# Changing a nanobody against a MarR family regulator

The target is a DNA-binding MarR family transcriptional regulator from an unclassified Rhodanobacter: MSLRDVFSDLVRLETDMWNAIDARLRKEAGVPLGTFSVLLIIDAVTDCYVKDIAEKLPMTVGGASQAVDRIMAKGLCSRKAEATDRRVSIVELTALGKKTIAMGGPVFDDELQRWLGNTDSKRITEFGKTLAKLRASAGGRDPG

The starting binder is a 112-residue nanobody (VHH): EVQLVESGGGLVQAGGSLRLSCVASGISLKNGWLAWYRQPPGNERDWVATINIVGTGYADSVKGRFTVSRDNAKNTLYLQMNSLEPEDTATYYCWDVDRDIWGQGTLVTVSS

Predicted structure:
């Protein structure tokens, strides 16, 4: 297998998985995968700031702020002024945002199982470690 | 031609009720992601309510007083507004979130 074949397979796998997950989330939870990914971060991070979203997704702080604004406009999250500095806001899920996570979470996990679950768990773990090493070596996040 | 047309606004006394309608033509509202916004005089548009396939959501200021609903047979989005307060005075807009289409608005005036 050539390095070109490896690259082609990575692109194909990522695109096909993304599209499959995205399609099911739209149908069963009413949101695209990009929106759902932001909701998951807001749900997971205690006192979630916009910068926390930017750190966990490949986007700038400005891009994360715009994503939050779009999600807020749709009624899925809200901003609360931080008590000690009103220029800083905490992002929280609305009731509809929480329902969206509850509906979409099992869908997301089911698709991940369909794509990755027929491969031995040790092999998937080693694949994940290899991806992490490749990302760290390339400095994909460090060069900015 | 794709349109959203709001109606049902008017003058009402505090404590009263109104039902707003948003009729769609050229598109189906079935399973759509739909919202009501309002623009108080001299202010920006504020989110009021959302309905989509997973449920409904409301701004804190209207929770318990307003109900959003949809009638697929009539291709119409509704906003039932109860226990109206002078602070509810605004032009109300419906928004198809997925298509990014807004209606023209309907004015609601709540007098004390």

The site joins helix and loop residues from three stretches of the target: R26 to V31, R70 to L76, and T94 to M103. At the start, the binder's CDR2 lies against the first and third, CDR3 and framework residues Y37 and W47 meet the second, and W33 in CDR1 spans the first two. Numbering runs sequentially along each chain, not by an antibody scheme.

All structures and outcomes here come from a prediction model, so real binding may differ.

## Round 1: W33R+I53L+G55K

What happens when W33R in CDR1 joins I53L and G55K in CDR2?

Predicted binding is much weaker. Binder W33 originally rests against target G30, V31, K74 and L76 and hydrogen-bonds to the K74 backbone, while I53 covers target E28 to G30 and G55 grazes target L96. The variant cannot be placed reliably. Losing the broad tryptophan ring is a plausible cause, but the three changes cannot be separated.

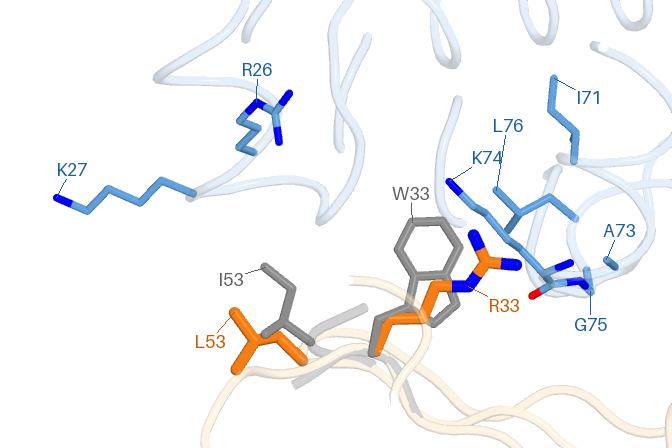
W33R and I53L laid onto the earlier pose near target K74 and L76, with old side chains gray, new ones orange and target residues blue. Only one of the repeated predictions is pictured each time, with dashes for its possible hydrogen bonds; some don't hold up in repeat predictions, and the text doesn't count them.

## Round 2: I53G+V54A

How does the starting design respond to shrinking two neighboring CDR2 residues?

The predicted effect is strongly negative. Binder I53 lies against target E28, A29 and G30, and V54 against target A29, L96 and M103. No dependable complex emerges with glycine and alanine, which probably offer too little nonpolar surface to cover this patch.

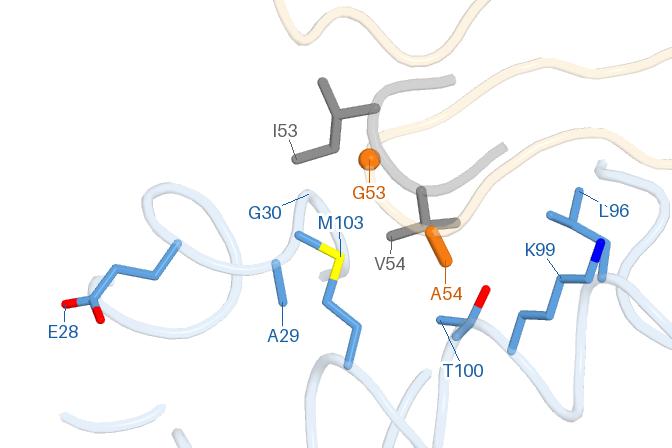
I53G and V54A beside target E28, A29, G30, L96 and M103.

## Round 3: G55H

What does histidine do in place of CDR2's G55?

Predicted affinity is far lower. Glycine only brushes target L96, and with histidine the binder's position becomes uncertain. A rigid, polar ring may fit poorly beside that leucine.

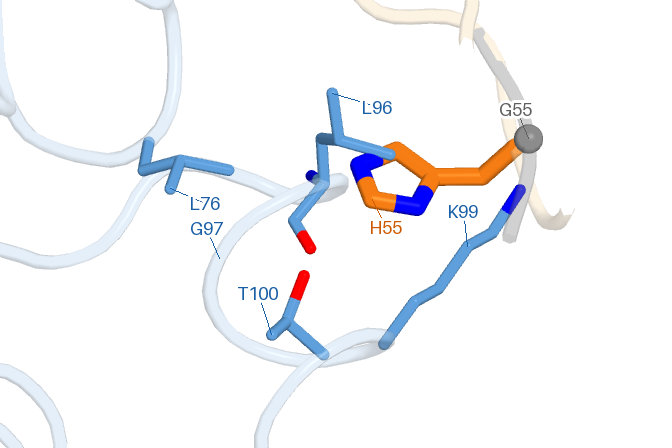
G55H laid onto the earlier pose, near target L96, K99 and T100.

## Round 4: I53N

Can asparagine stand in for isoleucine at CDR2 position 53?

The change is computed to be highly unfavorable. Isoleucine's packing on target E28, A29 and G30 gives way to an unsettled complex. Asparagine is only somewhat smaller but much more polar, suggesting that the starting design relies on a nonpolar contact here.

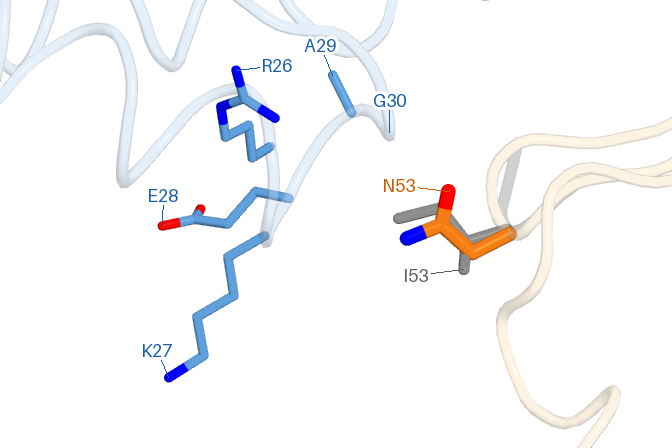
I53N alongside target R26 to G30.

## Round 5: V54Q

What follows when V54 in CDR2 becomes glutamine?

Predicted binding is greatly reduced. Valine sits among target A29, L96 and M103, whereas the variant has no trustworthy placement. Those hydrophobic side chains would presumably give a buried amide little in return for shedding its water.

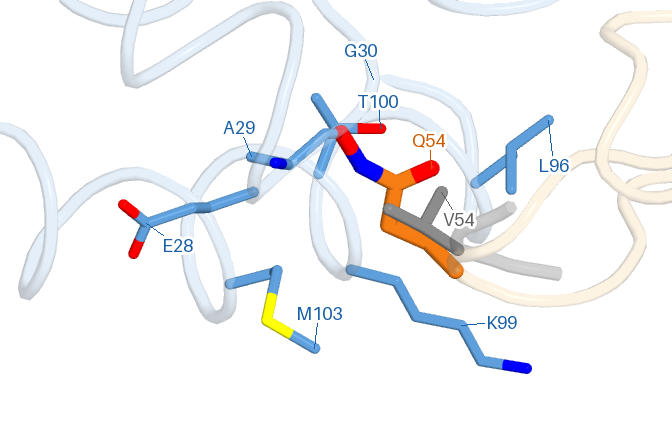
V54Q with target A29, L96, M103 and their neighbors.

## Round 6: W33A+G57D+D98E

How does the binder fare with one change in each CDR?

Predicted binding is weaker. Alanine removes the ring that binder W33 sets against target G30, V31, K74 and L76. G57D puts a charge where glycine skims target L96, and D98E lengthens a residue with no consistent partner at this stage. The new arrangement is too uncertain to show which change matters most.

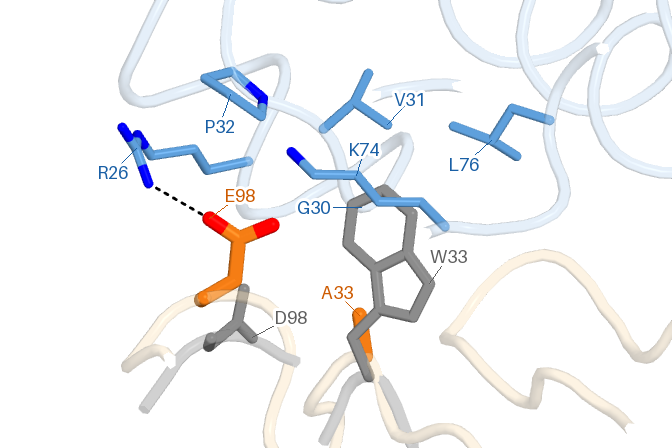
W33A and D98E, with target G30, V31, K74 and L76.

## Round 7: V97Y

What comes of replacing CDR3's V97 with tyrosine?

Predicted affinity is much lower, so the starting sequence remains the working design. Valine leans on target K74, but the tyrosine variant finds no convincing fit. Its ring may be too large for the space beside the lysine.

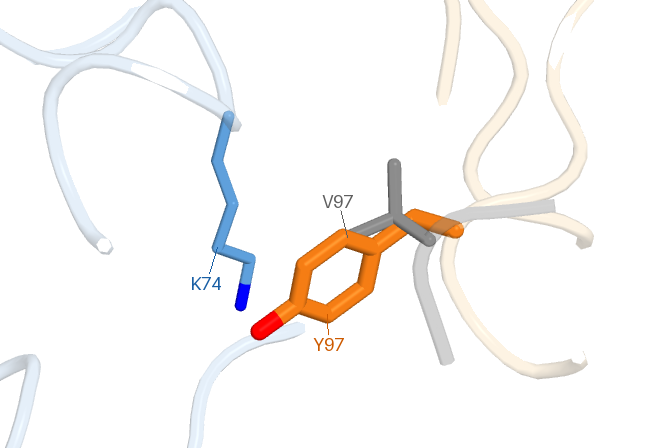
V97Y next to target K74.

## Round 8: T56I

Does exchanging threonine for isoleucine at CDR2 position 56 matter?

The predicted effect is positive, and T56I enters the working design. Threonine makes only glancing contact with target L96, and isoleucine is similarly marginal against target L96 and K99. The side chain is now more hydrophobic, but such faint contacts do not explain the gain.

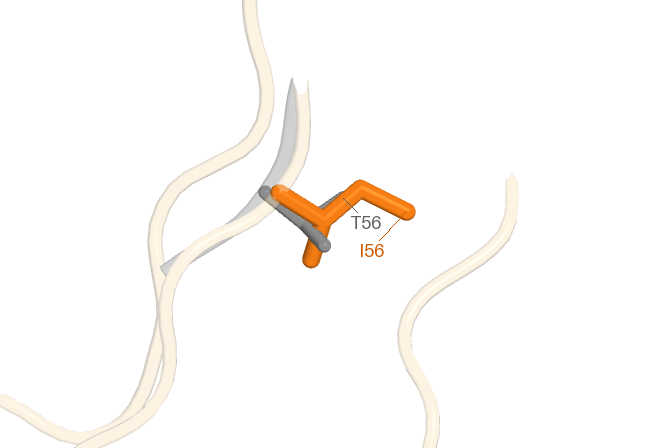
T56I, with no target residue close enough to be drawn.

## Round 9: G55I+I56W

What happens when CDR2 positions 55 and 56 both grow?

Predicted binding is stronger, and both changes are carried forward. Where glycine hardly reaches target L96, binder I55 nestles against target L96 and M103. At position 56, isoleucine's light contacts give way to a hydrogen bond from the W56 backbone to target K99.

Nearby contacts shift too. Binder N52 gains a hydrogen bond to the target G30 backbone, V54 now meets target G30, and T50 packs against target K74, while I53 loses target A29 and G30. Covering the leucine and methionine with a branched hydrocarbon plausibly helps, although neither change is tested alone.

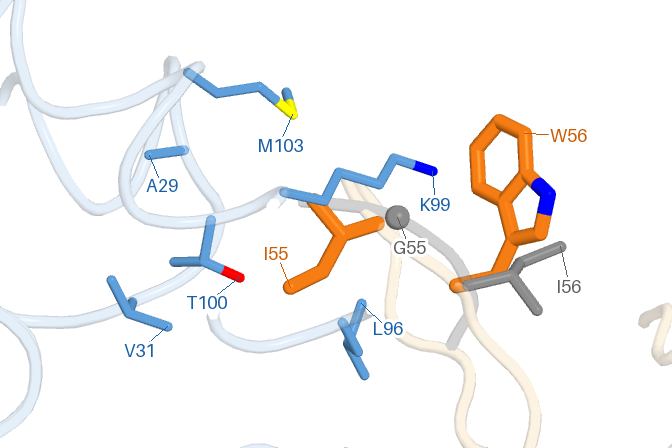
G55I and I56W near target L96, K99 and M103, with the old binder laid onto the new pose.

## Round 10: V54L+W56L

How does leucine serve at both positions 54 and 56 of CDR2?

This pair is computed to be very unfavorable. In the working design, V54 touches target A29 and G30, and the W56 backbone bonds to target K99. The variant has no well-defined binding position. Leucine could make the same backbone bond, so altered side-chain fit or loop shape seems a likelier cause.

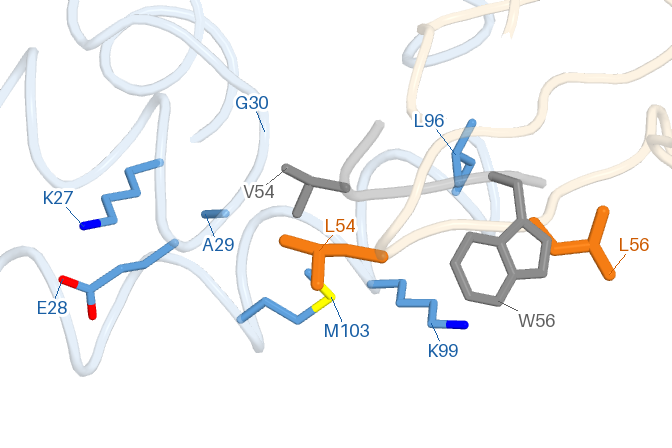
V54L and W56L with target A29, G30, K99 and M103.

## Round 11: A35V+T50A+W95L

What results from enlarging A35 in CDR1 while trimming T50 in CDR2 and W95 in CDR3?

Predicted binding is improved, and all three changes join the working design. Binder V35 reaches target K74, where alanine has no lasting contact. A50 gives up threonine's hydrogen bond to the target K74 backbone and only grazes target K74 and L96. L95 loses tryptophan's contact with target A73.

Elsewhere, binder W33 regains its starting hydrogen bond to the target K74 backbone, V54 adds target E28, and I55 adds target K99. Redistributing bulk may let the surfaces settle together better, though no single change can take the credit.

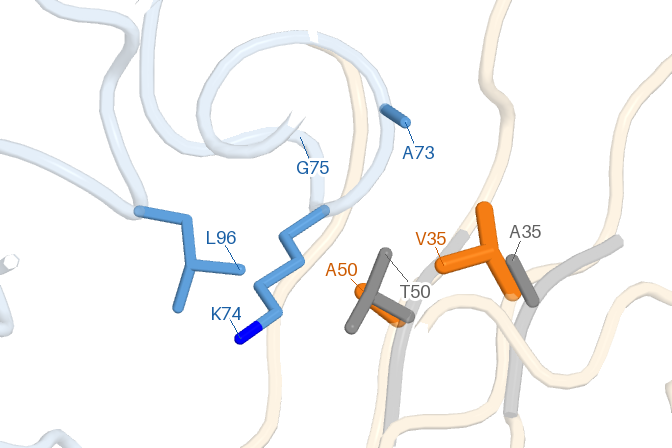
A35V and T50A beside target A73, K74, G75 and L96.

## Round 12: V54L

What does leucine at CDR2 position 54 do on its own?

Predicted affinity is lower. Valine contacts target E28, A29 and G30, while leucine keeps only E28 and A29. Neighboring binder I55 also loses target M103. The longer side chain seems to nudge the loop out of place, suggesting that shape matters here as well as hydrophobicity.

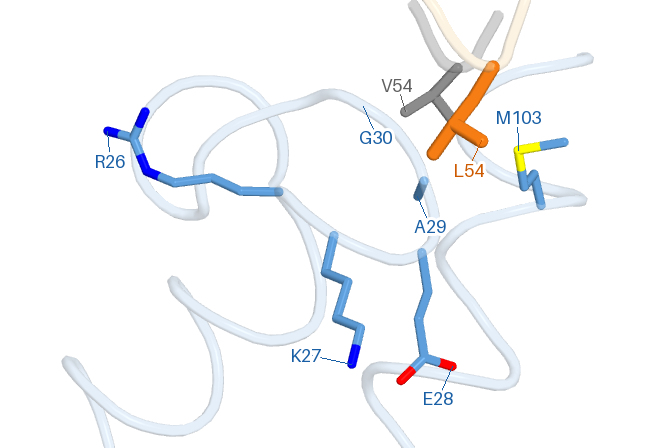
V54L with target E28, A29, G30 and M103.

## Round 13: N52Y+L95M+D98F

How do aromatic rings at CDR2 position 52 and CDR3 position 98 fare alongside L95M?

Their predicted effect is sharply negative. In the working design, N52 hydrogen-bonds to the target G30 backbone, D98 now forms salt bridges with target R70 and K74, and L95 has no regular partner. The variant cannot be positioned with confidence. Phenylalanine cannot pair with those charges, and tyrosine is unlikely to reproduce asparagine's geometry, so either could contribute.

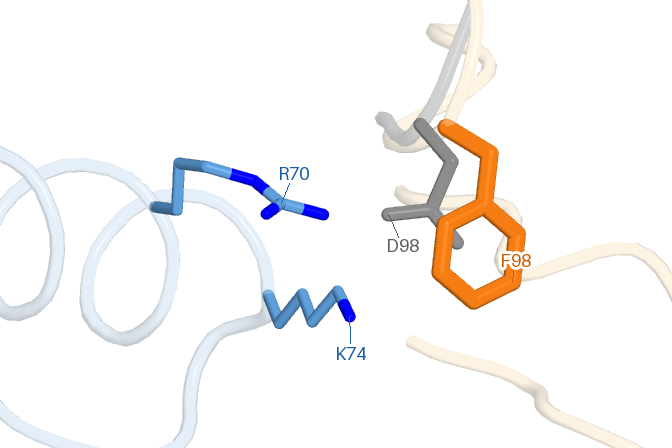
D98F laid onto the earlier pose beside target R70 and K74.

## Round 14: L95I+V97K

What if CDR3 takes isoleucine at 95 and lysine at 97?

Predicted binding is far weaker. Binder L95 makes no persistent contact, whereas V97 rests on target A73 and K74. No reliable complex is found after the changes. A positive charge beside target K74 and R70 may be repelled, although a cost from L95I cannot be excluded.

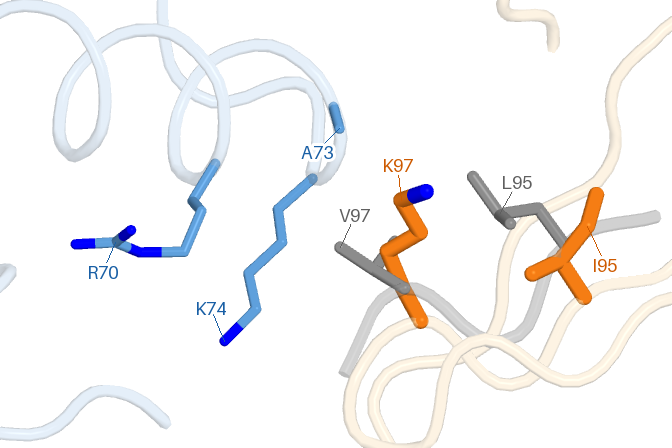
L95I and V97K near target R70, A73 and K74.

## Round 15: V35W+V54Y+I55S

What happens when valines in CDR1 and CDR2 turn aromatic and I55 becomes serine?

The combination is computed to be strongly unfavorable. Binder V35 meets target K74, V54 fits against target E28 to G30, and I55 spans target L96, K99, T100 and M103. The variant's placement is unresolved. The rings may crowd spaces suited to valine, while serine would leave much of the hydrophobic patch uncovered.

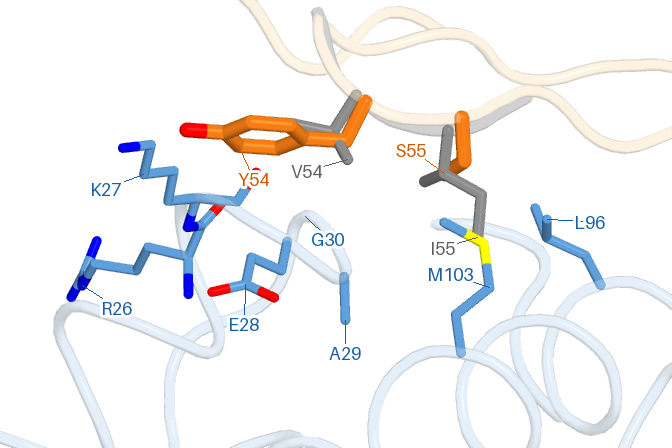
V54Y and I55S laid onto the earlier pose, with target E28 to G30, L96 and M103.

## Round 16: A50D+N52S+V54A

How does CDR2 respond to aspartate at 50 and shorter side chains at 52 and 54?

Predicted binding is heavily reduced. Binder A50 lightly touches target K74 and L96, N52 bonds to the target G30 backbone, and V54 covers target E28 to G30. No clear binding arrangement remains. Shorter side chains may fall short of those partners, and aspartate may be costly to bury beside leucine despite the nearby lysine.

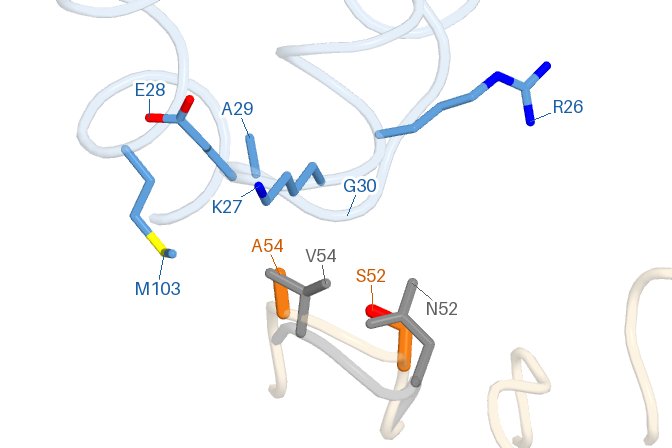
N52S and V54A laid onto the earlier pose near target E28, A29 and G30.

## Round 17: G57S

What does serine do in place of CDR2's G57?

Predicted affinity is much lower. Serine packs against target L96, which glycine only skims, and binder W47 gains a hydrogen bond to the target A73 backbone. However, binder Y37 loses its own bond to that backbone, V35 loses target K74, and W47 loses target T94. Even a small side chain here may tilt the binder, trading a local contact for losses across the interface.

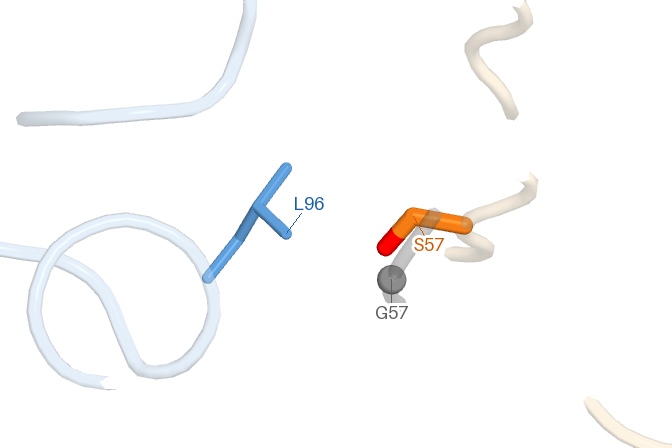
G57S next to target L96.

## The resulting design: A35V+T50A+G55I+T56W+W95L

The best design is the one reached in round 11, with a confidently modelled interface and far stronger predicted binding than the start: EVQLVESGGGLVQAGGSLRLSCVASGISLKNGWLVWYRQPPGNERDWVAAINIVIWGYADSVKGRFTVSRDNAKNTLYLQMNSLEPEDTATYYCLDVDRDIWGQGTLVTVSS

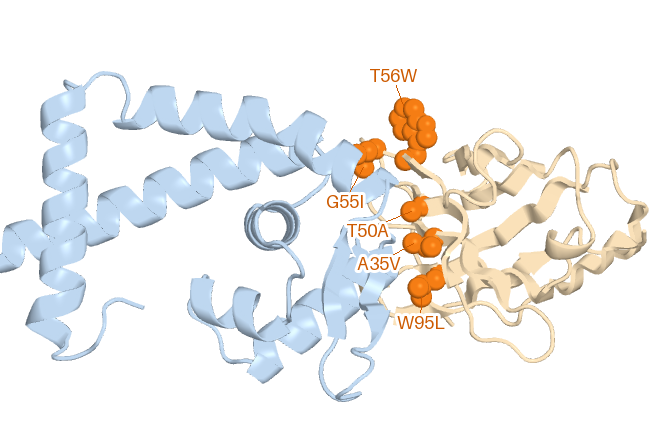
The whole final complex, with the target pale blue, the binder pale orange and side chains that differ from the start as orange spheres.

## What this target wants from a binder

The predictions favor surrounding target K74 with nonpolar packing and a complementary charge. The binder supplies an aromatic W33, compact valines at 35 and 97, and an acidic D98 that also pairs with target R70. Binder W33 and Y37 hydrogen-bond to the target backbone at K74 and A73, respectively, while W47 covers target G75, T94 and L96.

In CDR2, they favor a hydrogen-bonding N52 facing target G30, a small branched V54 against target E28 to G30, and a hydrophobic I55 over target L96 and M103, paired with W56, whose backbone bonds to target K99. Smaller residues at binder positions 50 and 95 are favored in combination with V35.

Single changes argue against glutamine or leucine at binder position 54, histidine at 55, serine in place of G57, tyrosine at 97 and, in the starting design, asparagine at 53. Combined changes suggest, less directly, avoiding the loss of W33, N52 or D98, or a positive charge at 97. An added contact is best judged by what happens to the rest of the predicted interface.